Shaping a nanobody against a Suppressor of fused-like domain

A site that mixes aromatic rings with charged side chains, many of them on loops, poses a double problem: a binder must cover nonpolar surface without depriving polar groups of their hydrogen bonds. The Suppressor of fused-like domain-containing protein from Flavobacteriales presents such a site, here to a nanobody. All structures are computed rather than measured, so every effect on binding is a prediction.

Target sequence: MDLQSYQSTYNKKQAVGALFIEDALKKIYPNATPNFYSPHVLSFEGGEDALDGVAIYRTDHYDHLISYGMSHLYYNEEAISGEYSKWGFEFSFRVKPSAKDHGEDPFWAINVLQNLGRFVYETKIYFDEFQFMPLGGTIRQDTDNDIVGIIFIKDPELGEIETPHGKVKFLQIIGINSSTLKSLENEPSYPHIKAVVQEIKQNNPQFICVV

Starting nanobody: QVQLQESGGGLVQAGGSLTLSCAVSGLIDSINAVGWFRQAPGKEREFVAAINWNSGRTYYTDSVKGRFTISRDNAKNTVFLQMNSLKPEDTAVYYCAAQLAGGLYAGDPLDAYDYWGQGTQVTVSS

Predicted starting complex, target first:
Amino acid sequence: MDLQSYQSTYNKKQAVGALFIEDALKKIYPNATPNFYSPHVLSFEGGEDALDGVAIYRTDHYDHLISYGMSHLYYNEEAISGEYSKWGFEFSFRVKPSAKDHGEDPFWAINVLQNLGRFVYETKIYFDEFQFMPLGGTIRQDTDNDIVGIIFIKDPELGEIETPHGKVKFLQIIGINSSTLKSLENEPSYPHIKAVVQEIKQNNPQFICVV
Amino acid sequence: QVQLQESGGGLVQAGGSLTLSCAVSGLIDSINAVGWFRQAPGKEREFVAAINWNSGRTYYTDSVKGRFTISRDNAKNTVFLQMNSLKPEDTAVYYCAAQLAGGLYAGDPLDAYDYWGQGTQVTVSS
């Protein structure tokens, strides 16, 4: 998209990048309105949180969290020259509601996304498909769970989208237990990581995190 | 293990160009990214540029964007940093570093790079 077309289509008050993320989710959840959570001070107002938002789509079987802040969210004429929108991705995370949520949205999962986003901004290291990492503890501290690591894949439903600011990949987070993490740490090769993902997929094709 | 060997450092006049090379060997199938960092005397080590091993996607710190280009020779497992329009403030020891697919640890995010080269000196004279 050239600058003239961008200026004629959008104005400075529009969250141009965010609209394309919303549109991608609308294709999957056409009748859903997400709950949207923002930090107290947004990044463009000087805030220090990595993500300006997390959208939560409640389904019959899981809550689907989508991050807003790893890509160019707002009107930005200088962003139209990029092949990738800022970091080039947003996080995607599917979690099963539990009784410990007391009917509320999973704020523990929002914190997971904020911590991962902060890591990227501080280190300048892009996350990508078939990368794994230890969490340094369990993914949710207030339950008795053994999810101590994660794997990233391209979200099987959302994939990658084109925006006026460049490409945005949806990186699905897969929770992994301590046995799996140890196995991957002993041989951290992409063939091994891909094999682990295929094994998990056999019984959990949507990669829903249960904690 | 991953081994990293930098080369191509030296003395250059301001406005000049220099290409750094980083030969990467060992656990090639486990590498997520290769990056360049630099450390000027009395300063903390800072990020310069990185390339994602599989996608070839690149990222640059603002002070070098448009002047420096990171690239990879897939056949030789070598990463290059082409430095153009060099300035005296680019004077530093330049380090090549590799991040493994599972090299992210709980703790200091700056420890995300698991393997480091020995460094190569770049000196830009005015």
């Amino acid at each position: 998209m050239d600058l003239q077309s961008y200026q004629s289509t959008y104005n400075k008050k529009q969250a141009v990048g965010a609209l394309f993320i919303e549109d991608a989710l609308k294709k999957i959840y056409p009748n859903a309105t997400p709950n949207f959570y923002s930090p107290h001070v947004l990044s463009f107002e000087g805030g220090e949180d990595a993500l300006d938002g997390v959208a939560i789509y409640r389904t019959d079987h899981y809550d689907h969290l989508i991050s807003y802040g790893m890509s160019h969210l707002y009107y930005n004429e200088e962003a139209i020259s990029g092949e990738y929108s800022k970091w080039g991705f947003e996080f995607s995370f599917r979690v099963k509601p539990s009784a410990k949520d007391h009917g509320e949205d999973p704020f523990w999962a929002i914190n997971v996304l904020q911590n991962l986003g902060r890591f990227v901004y501080e280190t300048k290291i892009y996350f990508d498909e078939f990368q794994f990492m230890p969490l340094g503890g369990t993914i949710r501290q207030d339950t008795d769970n053994d999810i101590v690591g994660i794997i990233f894949i391209k979200d099987p439903e959302l994939g990658e989208i084109e925006t006026p600011h460049g490409k945005v990949k949806f990186l699905q987070i897969i929770g992994i237990n301590s046995s799996t993490l140890k196995s991957l740490e002993n041989e951290p090769s992409y063939p091994h990581i891909k094999a682990v993902v295929q094994e998990i997929k056999q019984n959990n094709p949507q990669f829903i995190c249960v904690v | 293990q991953v081994q990293l060997q930098e080369s191509g450092g030296g003395l250059v006049q301001a406005g000049g160009s220099l290409t750094l090379s980083c030969a990467v060997s060992g656990l090639i199938d486990s590498i997520n990214a290769v990056g360049w960092f630099r450390q000027a005397p009395g300063k903390e080590r800072e990020f310069v540029a990185a390339i994602n091993w599989n996608s070839g996607r690149t990222y640059y710190t603002d002070s070098v964007k448009g002047r420096f280009t990171i690239s990879r020779d897939n056949a030789k497992n070598t990463v290059f940093l082409q430095m153009n329009s060099l300035k005296p403030e680019d004077t530093a020891v330049y380090y090549c570093a590799a991040q493994l697919a599972g090299g992210l640890y709980a703790g200091d995010p700056l420890d995300a790079y698991d393997y480091w080269g020995q460094g190569t000196q770049v000196t830009v004279s005015s």

Numbering runs sequentially along each chain, without an antibody scheme. At the outset, the binder's CDR1 loop lies around target Tyr190, CDR2 meets target Tyr84, Trp87 and Tyr126, and CDR3 reaches target Phe119, Ile125 and Phe132.

The first round tests p.Ala106Tyr in CDR3, where alanine has no steady contact with the target. On this prediction, the change would make binding weaker, and the starting design remains the current lead. The variant cannot be placed reliably, so crowding by the larger ring is only a conjecture.

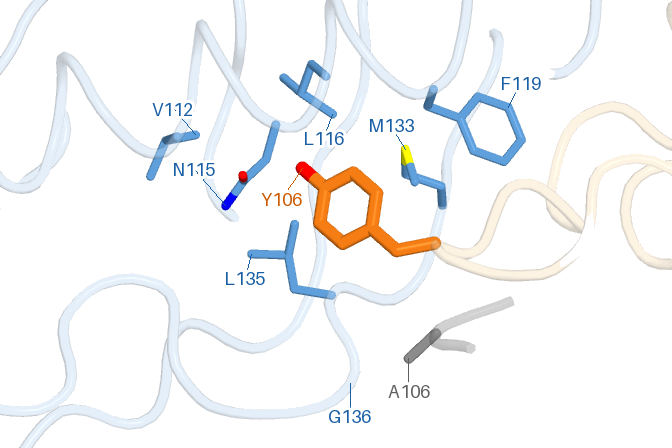
Binder p.Ala106Tyr laid onto the earlier pose, with the old side chain gray, the new one orange, and target residues including Asn115, Phe119 and Met133 blue. Each close-up shows one of several predicted models, with close polar atoms joined by dashes; some don't hold up in repeat predictions, and the text doesn't count them.

The neighboring glycine, also without a steady partner, undergoes p.Gly107Pro. The binding outlook is likely positive, and the change is kept. The pose shifts: Pro107 rests on target Tyr126, binder Tyr105 forms a backbone-to-backbone hydrogen bond with that residue, and binder Asn54 meets target Tyr190. Binder Ile31 loses its bond to target Tyr190, and binder Asn32 its packing against target Gln131. Proline plausibly steadies the loop while offering its ring to the tyrosine.

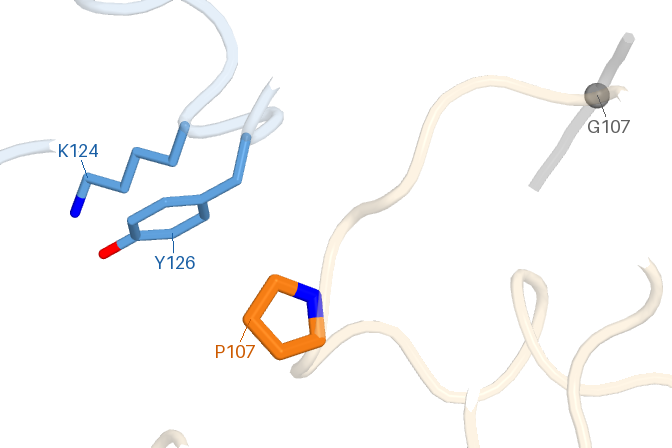
Binder p.Gly107Pro beside target Lys124 and Tyr126, with the old binder laid onto the new pose.

In CDR1, p.Ser30Phe replaces a serine that grazes target Ser189. Assuming the binder acquires it, the complex is predicted to be far less stable, and the current lead stands. No dependable pose emerges to explain the loss.

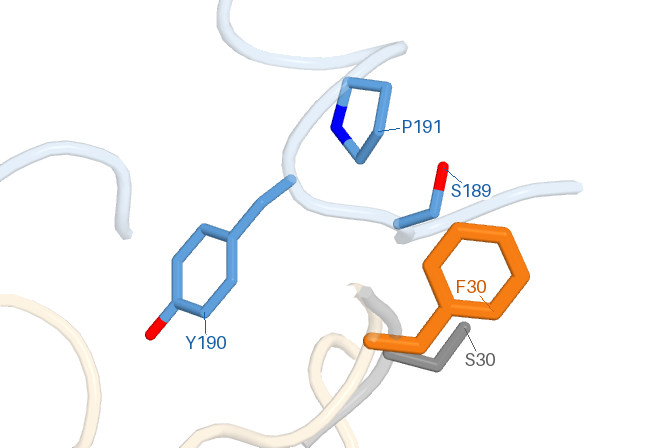
Binder p.Ser30Phe laid onto the earlier pose, near target Ser189, Tyr190 and Pro191.

The change p.Arg57Val alters a CDR2 arginine that lies against target Tyr84 and Tyr126 and hydrogen bonds to the backbone of target Trp87. Modeled binding becomes much weaker, so arginine stays. The variant's placement is uncertain, but a short, branched valine probably cannot reach the aromatic surface that arginine covers.

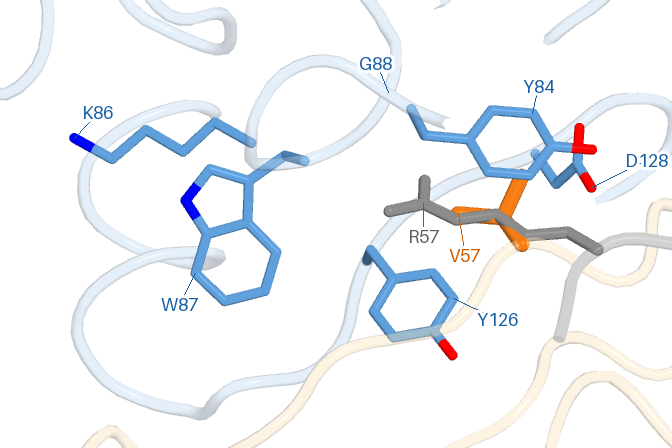
Binder p.Arg57Val among target Tyr84, Trp87 and Tyr126.

The next round combines p.Ser30Phe with p.Ala101Leu. The serine skims target Ser189, while the CDR3 alanine only brushes target Pro188 and Tyr190. The predicted outlook is positive, and both changes enter the current lead. Phe30 covers target Glu187, Pro188 and Ser189, and Leu101 fits against target Pro188, Ser189, Tyr190 and Ile193, although binder Asn32 loses its hydrogen bond to Tyr190. Added nonpolar burial may outweigh that loss. Leucine appears to make the phenylalanine acceptable, but it is untested alone, so the gain belongs to the pair.

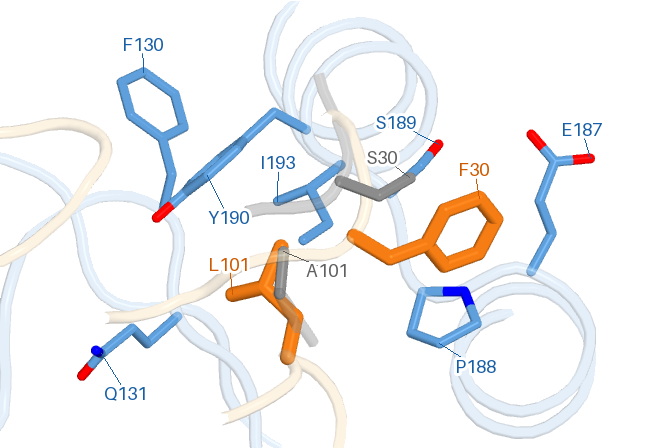
Binder p.Ser30Phe and p.Ala101Leu with target Glu187, Pro188, Ser189, Tyr190 and Ile193.

With p.Asp29Gly, CDR1 gives up an aspartate that touches target Pro191 and shares a backbone hydrogen bond with target Tyr190. The complex is expected to be far less stable, and the change is dropped. No trustworthy pose results. Glycine could in principle make the same bond, so lost packing or greater backbone freedom may be responsible.

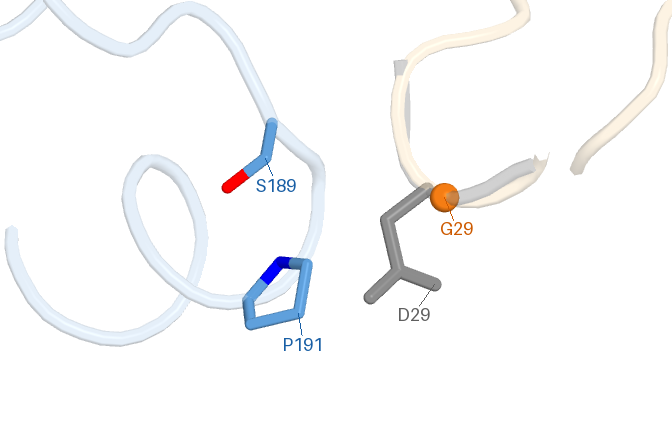
Binder p.Asp29Gly laid onto the earlier pose, beside target Ser189 and Pro191.

Back in CDR3, p.Pro109Gly replaces a proline with no lasting target contact in the current lead. On this prediction, binding would be much stronger, and the change is carried forward. Glycine finds no partner either, and binder Ala106 loses its packing against target Ile125, so the contacts do not explain the gain. Relief of strain within the loop is one possibility.

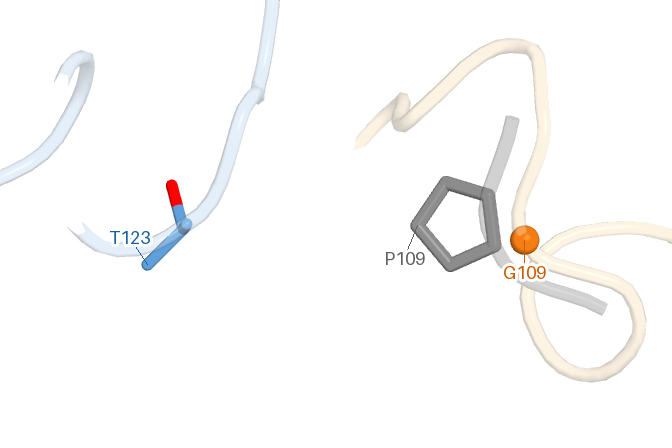
Binder p.Pro109Gly near target Thr123.

The changes p.Tyr105Trp and p.Ala106Trp come together. The tyrosine bonds through its backbone to target Tyr126, and the alanine lightly touches target Lys124 and Ile125. The computed outlook is negative, and neither is kept. Trp105 preserves the bond and leans on Tyr126, Trp106 meets Ile125, and binder Leu104 gains contact with target Phe127. The extra contacts do not account for the decline, though two bulky rings may be costly to accommodate.

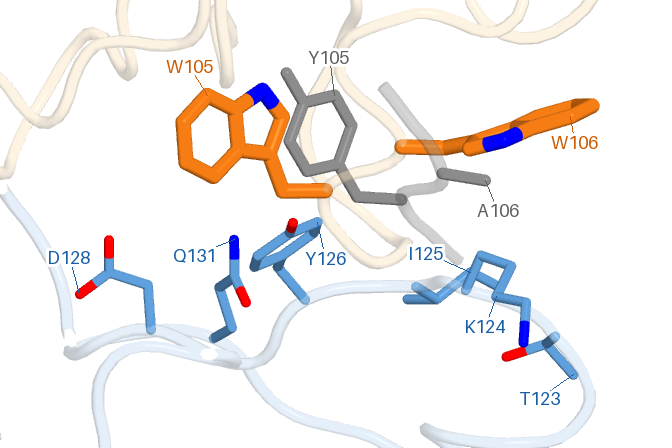
Binder p.Tyr105Trp and p.Ala106Trp with target Lys124, Ile125, Tyr126 and Gln131.

In CDR2, p.Trp53Ile exchanges a tryptophan in marginal contact with target Tyr190. With this change, the modeled complex is about as stable as before, and the current lead retains tryptophan. Isoleucine makes no steady contact, suggesting that the glancing touch contributes little at this stage.

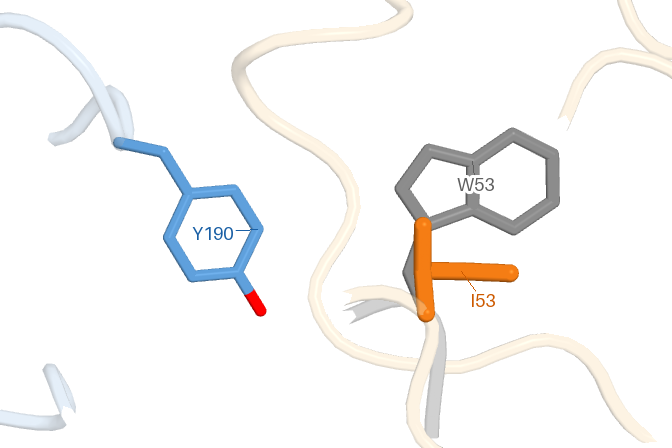
Binder p.Trp53Ile near target Tyr190.

The change p.Leu104Pro replaces a CDR3 leucine that sits against target Phe119 and Ile125. Binding is predicted to be stronger, and proline joins the current lead. It keeps only the Ile125 contact, but CDR2 engages further: binder Trp53 settles on target Tyr190, binder Asn54 hydrogen bonds to target Lys194, and binder Ser55 meets target Glu129. The benefit may therefore come from how the whole nanobody is seated.

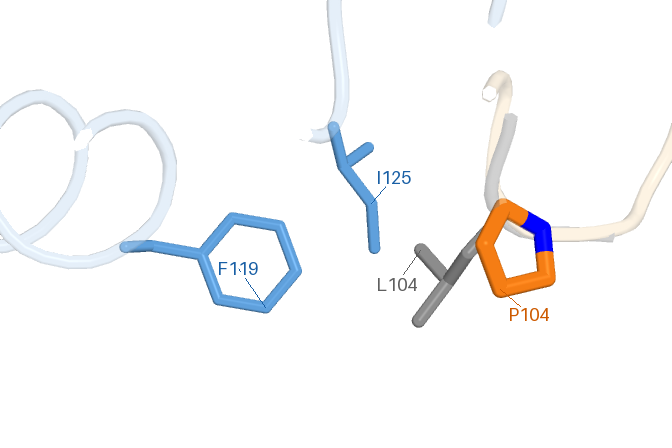
Binder p.Leu104Pro beside target Phe119 and Ile125.

Another CDR3 round pairs p.Gly102Ser with p.Pro107Thr. The glycine just reaches target Phe132 and Pro188, and the proline rests on target Tyr126. The modeled binding outlook is negative, and the pair is set aside. Ser102 presses against Pro188, while Thr107 scarcely meets Tyr126. Binder Tyr105 trades its backbone bond with Tyr126 for a bond to the backbone of Phe132, and binder Ser55 and Pro104 lose their packing. Either change could be unsettling the loop.

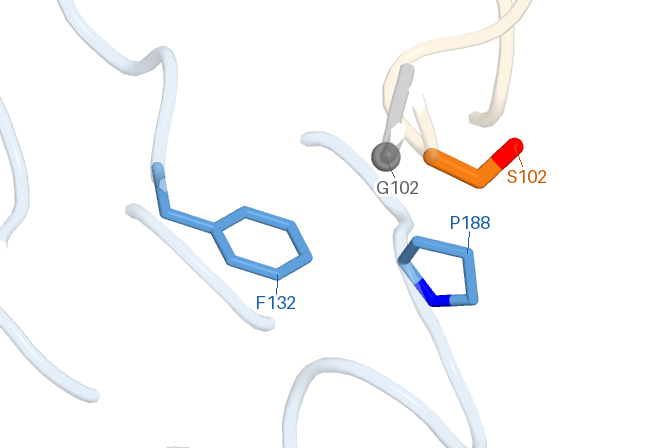
Binder p.Gly102Ser with target Phe132 and Pro188.

Next, p.Pro104Glu puts a charged side chain where proline contacts target Ile125. Assuming the binder acquires it, the complex is expected to be about as stable as before, and proline stays. Glutamate also lies against Ile125, presumably through its methylene groups, so the proline ring itself seems dispensable.

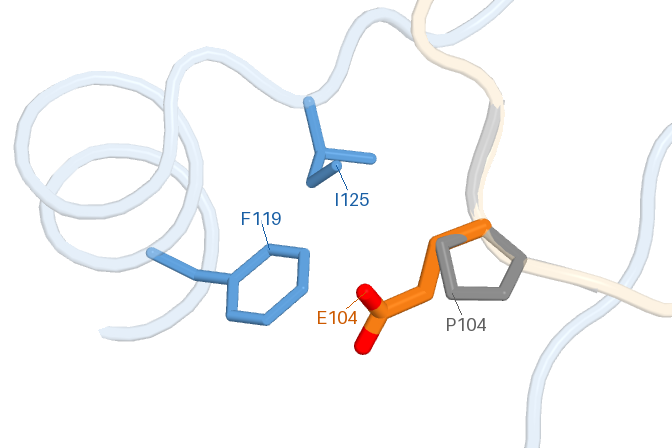
Binder p.Pro104Glu beside target Phe119 and Ile125.

The change p.Pro107Phe substitutes an aromatic ring for the proline on target Tyr126. On this prediction, binding would be weaker, and the current lead is unchanged. Phenylalanine still contacts Tyr126, and binder Tyr105 gains a bond to the backbone of target Phe132, but CDR2 loses the contacts that arrived with Pro104. Proline's compact shape or backbone restraint may matter beyond simply touching the tyrosine.

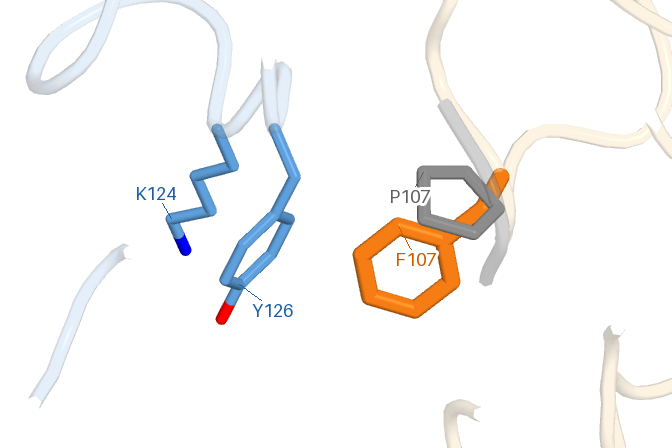
Binder p.Pro107Phe beside target Lys124 and Tyr126.

With p.Gly102Ala, a methyl group is added where glycine brushes target Phe132 and Pro188. The predicted outlook is strongly negative, and glycine is retained. Alanine fits against Pro188, but binder Thr58 loses a hydrogen bond to target Glu83, and binder Tyr105 its packing with target Tyr126. As the serine variant also suggests, a side chain here may push the binder out of position.

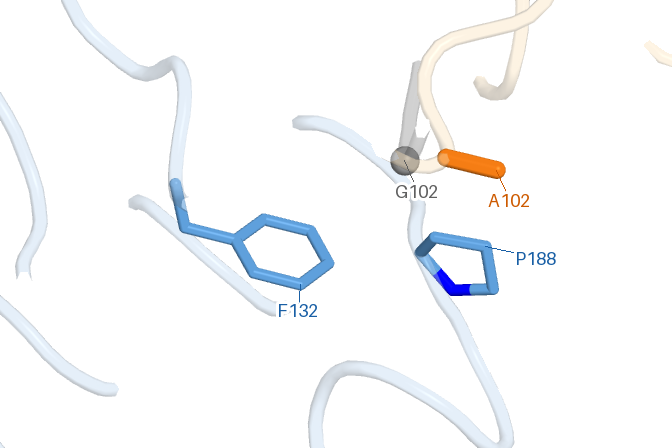
Binder p.Gly102Ala with target Phe132 and Pro188.

In CDR2, p.Asn54Ser shortens a residue that touches target Tyr190 and hydrogen bonds to target Lys194. The computed complex is about as stable as before, and asparagine stays. Serine keeps the Tyr190 contact and adds a backbone hydrogen bond to it, which may offset the missing bond to lysine.

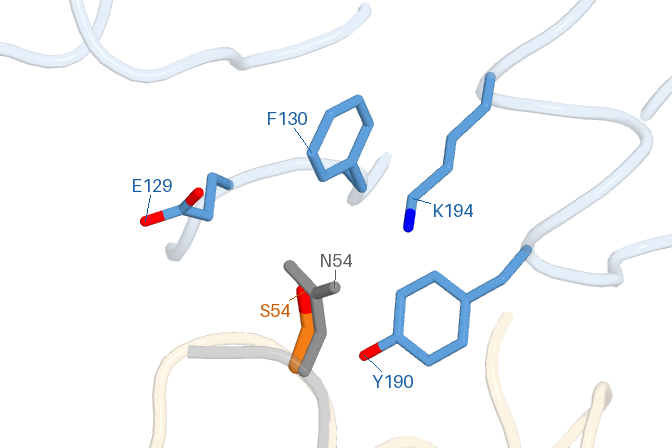
Binder p.Asn54Ser among target Glu129, Phe130, Tyr190 and Lys194.

The change p.Arg57Met revisits the arginine that spans target Tyr84 and Tyr126 and bonds to the backbone of target Trp87. Predicted binding is essentially no different, and the current lead keeps arginine. Methionine retains only the Tyr84 contact. Taken with valine, tested in an earlier lead, this suggests that a long, flexible side chain matters more than the charge or hydrogen bond.

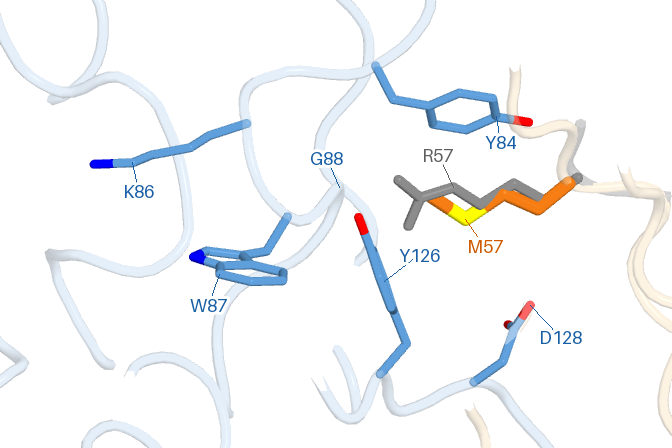
Binder p.Arg57Met among target Tyr84, Trp87 and Tyr126.

In CDR3, p.Pro104Gly removes the side chain resting on target Ile125. The modeled outlook is strongly negative, and proline remains. Glycine only grazes target Ile125, Phe127 and Gln131, and CDR2 again loses the contacts gained with Pro104. Since glutamate is tolerated, the likely cause is the absence of a side chain, or glycine's unusual flexibility.

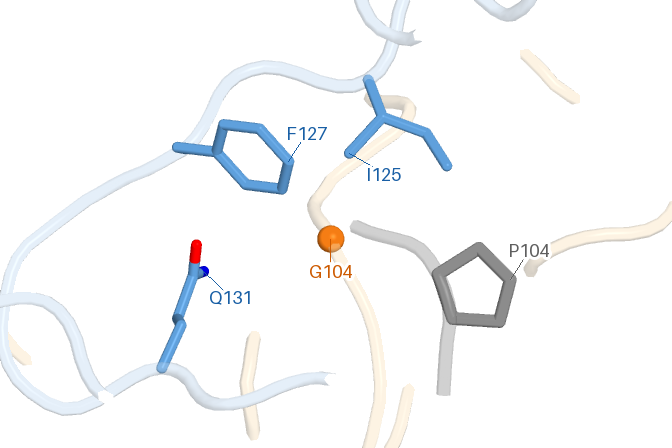
Binder p.Pro104Gly with target Ile125, Phe127 and Gln131.

The best design overall carries p.Ser30Phe, p.Ala101Leu, p.Leu104Pro, p.Gly107Pro and p.Pro109Gly. It is predicted to bind far better than the starting nanobody, and its interface is modeled with confidence.

Final nanobody: QVQLQESGGGLVQAGGSLTLSCAVSGLIDFINAVGWFRQAPGKEREFVAAINWNSGRTYYTDSVKGRFTISRDNAKNTVFLQMNSLKPEDTAVYYCAAQLLGGPYAPDGLDAYDYWGQGTQVTVSS

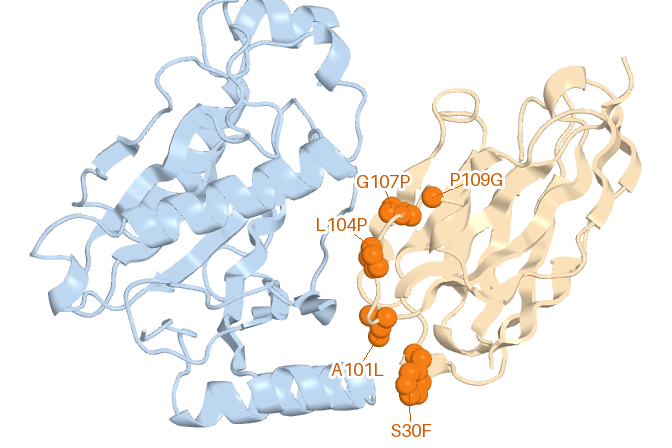
The whole final complex, with the target pale blue, the binder pale orange, and side chains that differ from the start as orange spheres.

The predictions favor a binder that holds the regions around target Tyr190 and Tyr126 together. Near Tyr190, binder Asp29 supplies a backbone hydrogen bond and contact with target Pro191, while the hydrophobic pair Phe30 and Leu101 covers the target stretch from Glu187 to Tyr190. A small polar residue, asparagine or serine, suits binder position 54. At target Tyr126, the favored arrangement is a backbone bond from binder Tyr105, with proline at binder position 107. Binder position 57 needs a long side chain, arginine or methionine, to reach target Tyr84, and position 104 does best with proline or glutamate against target Ile125.

The predictions also favor glycine at binder positions 102 and 109, although neither makes much contact. They argue against glycine at 29 or 104, valine at 57, phenylalanine at 107, Phe30 without Leu101, and probably large aromatic residues at 106. On this target, added contact in one place appears worthwhile only when the binder's loops can still sit comfortably across the rest of the site.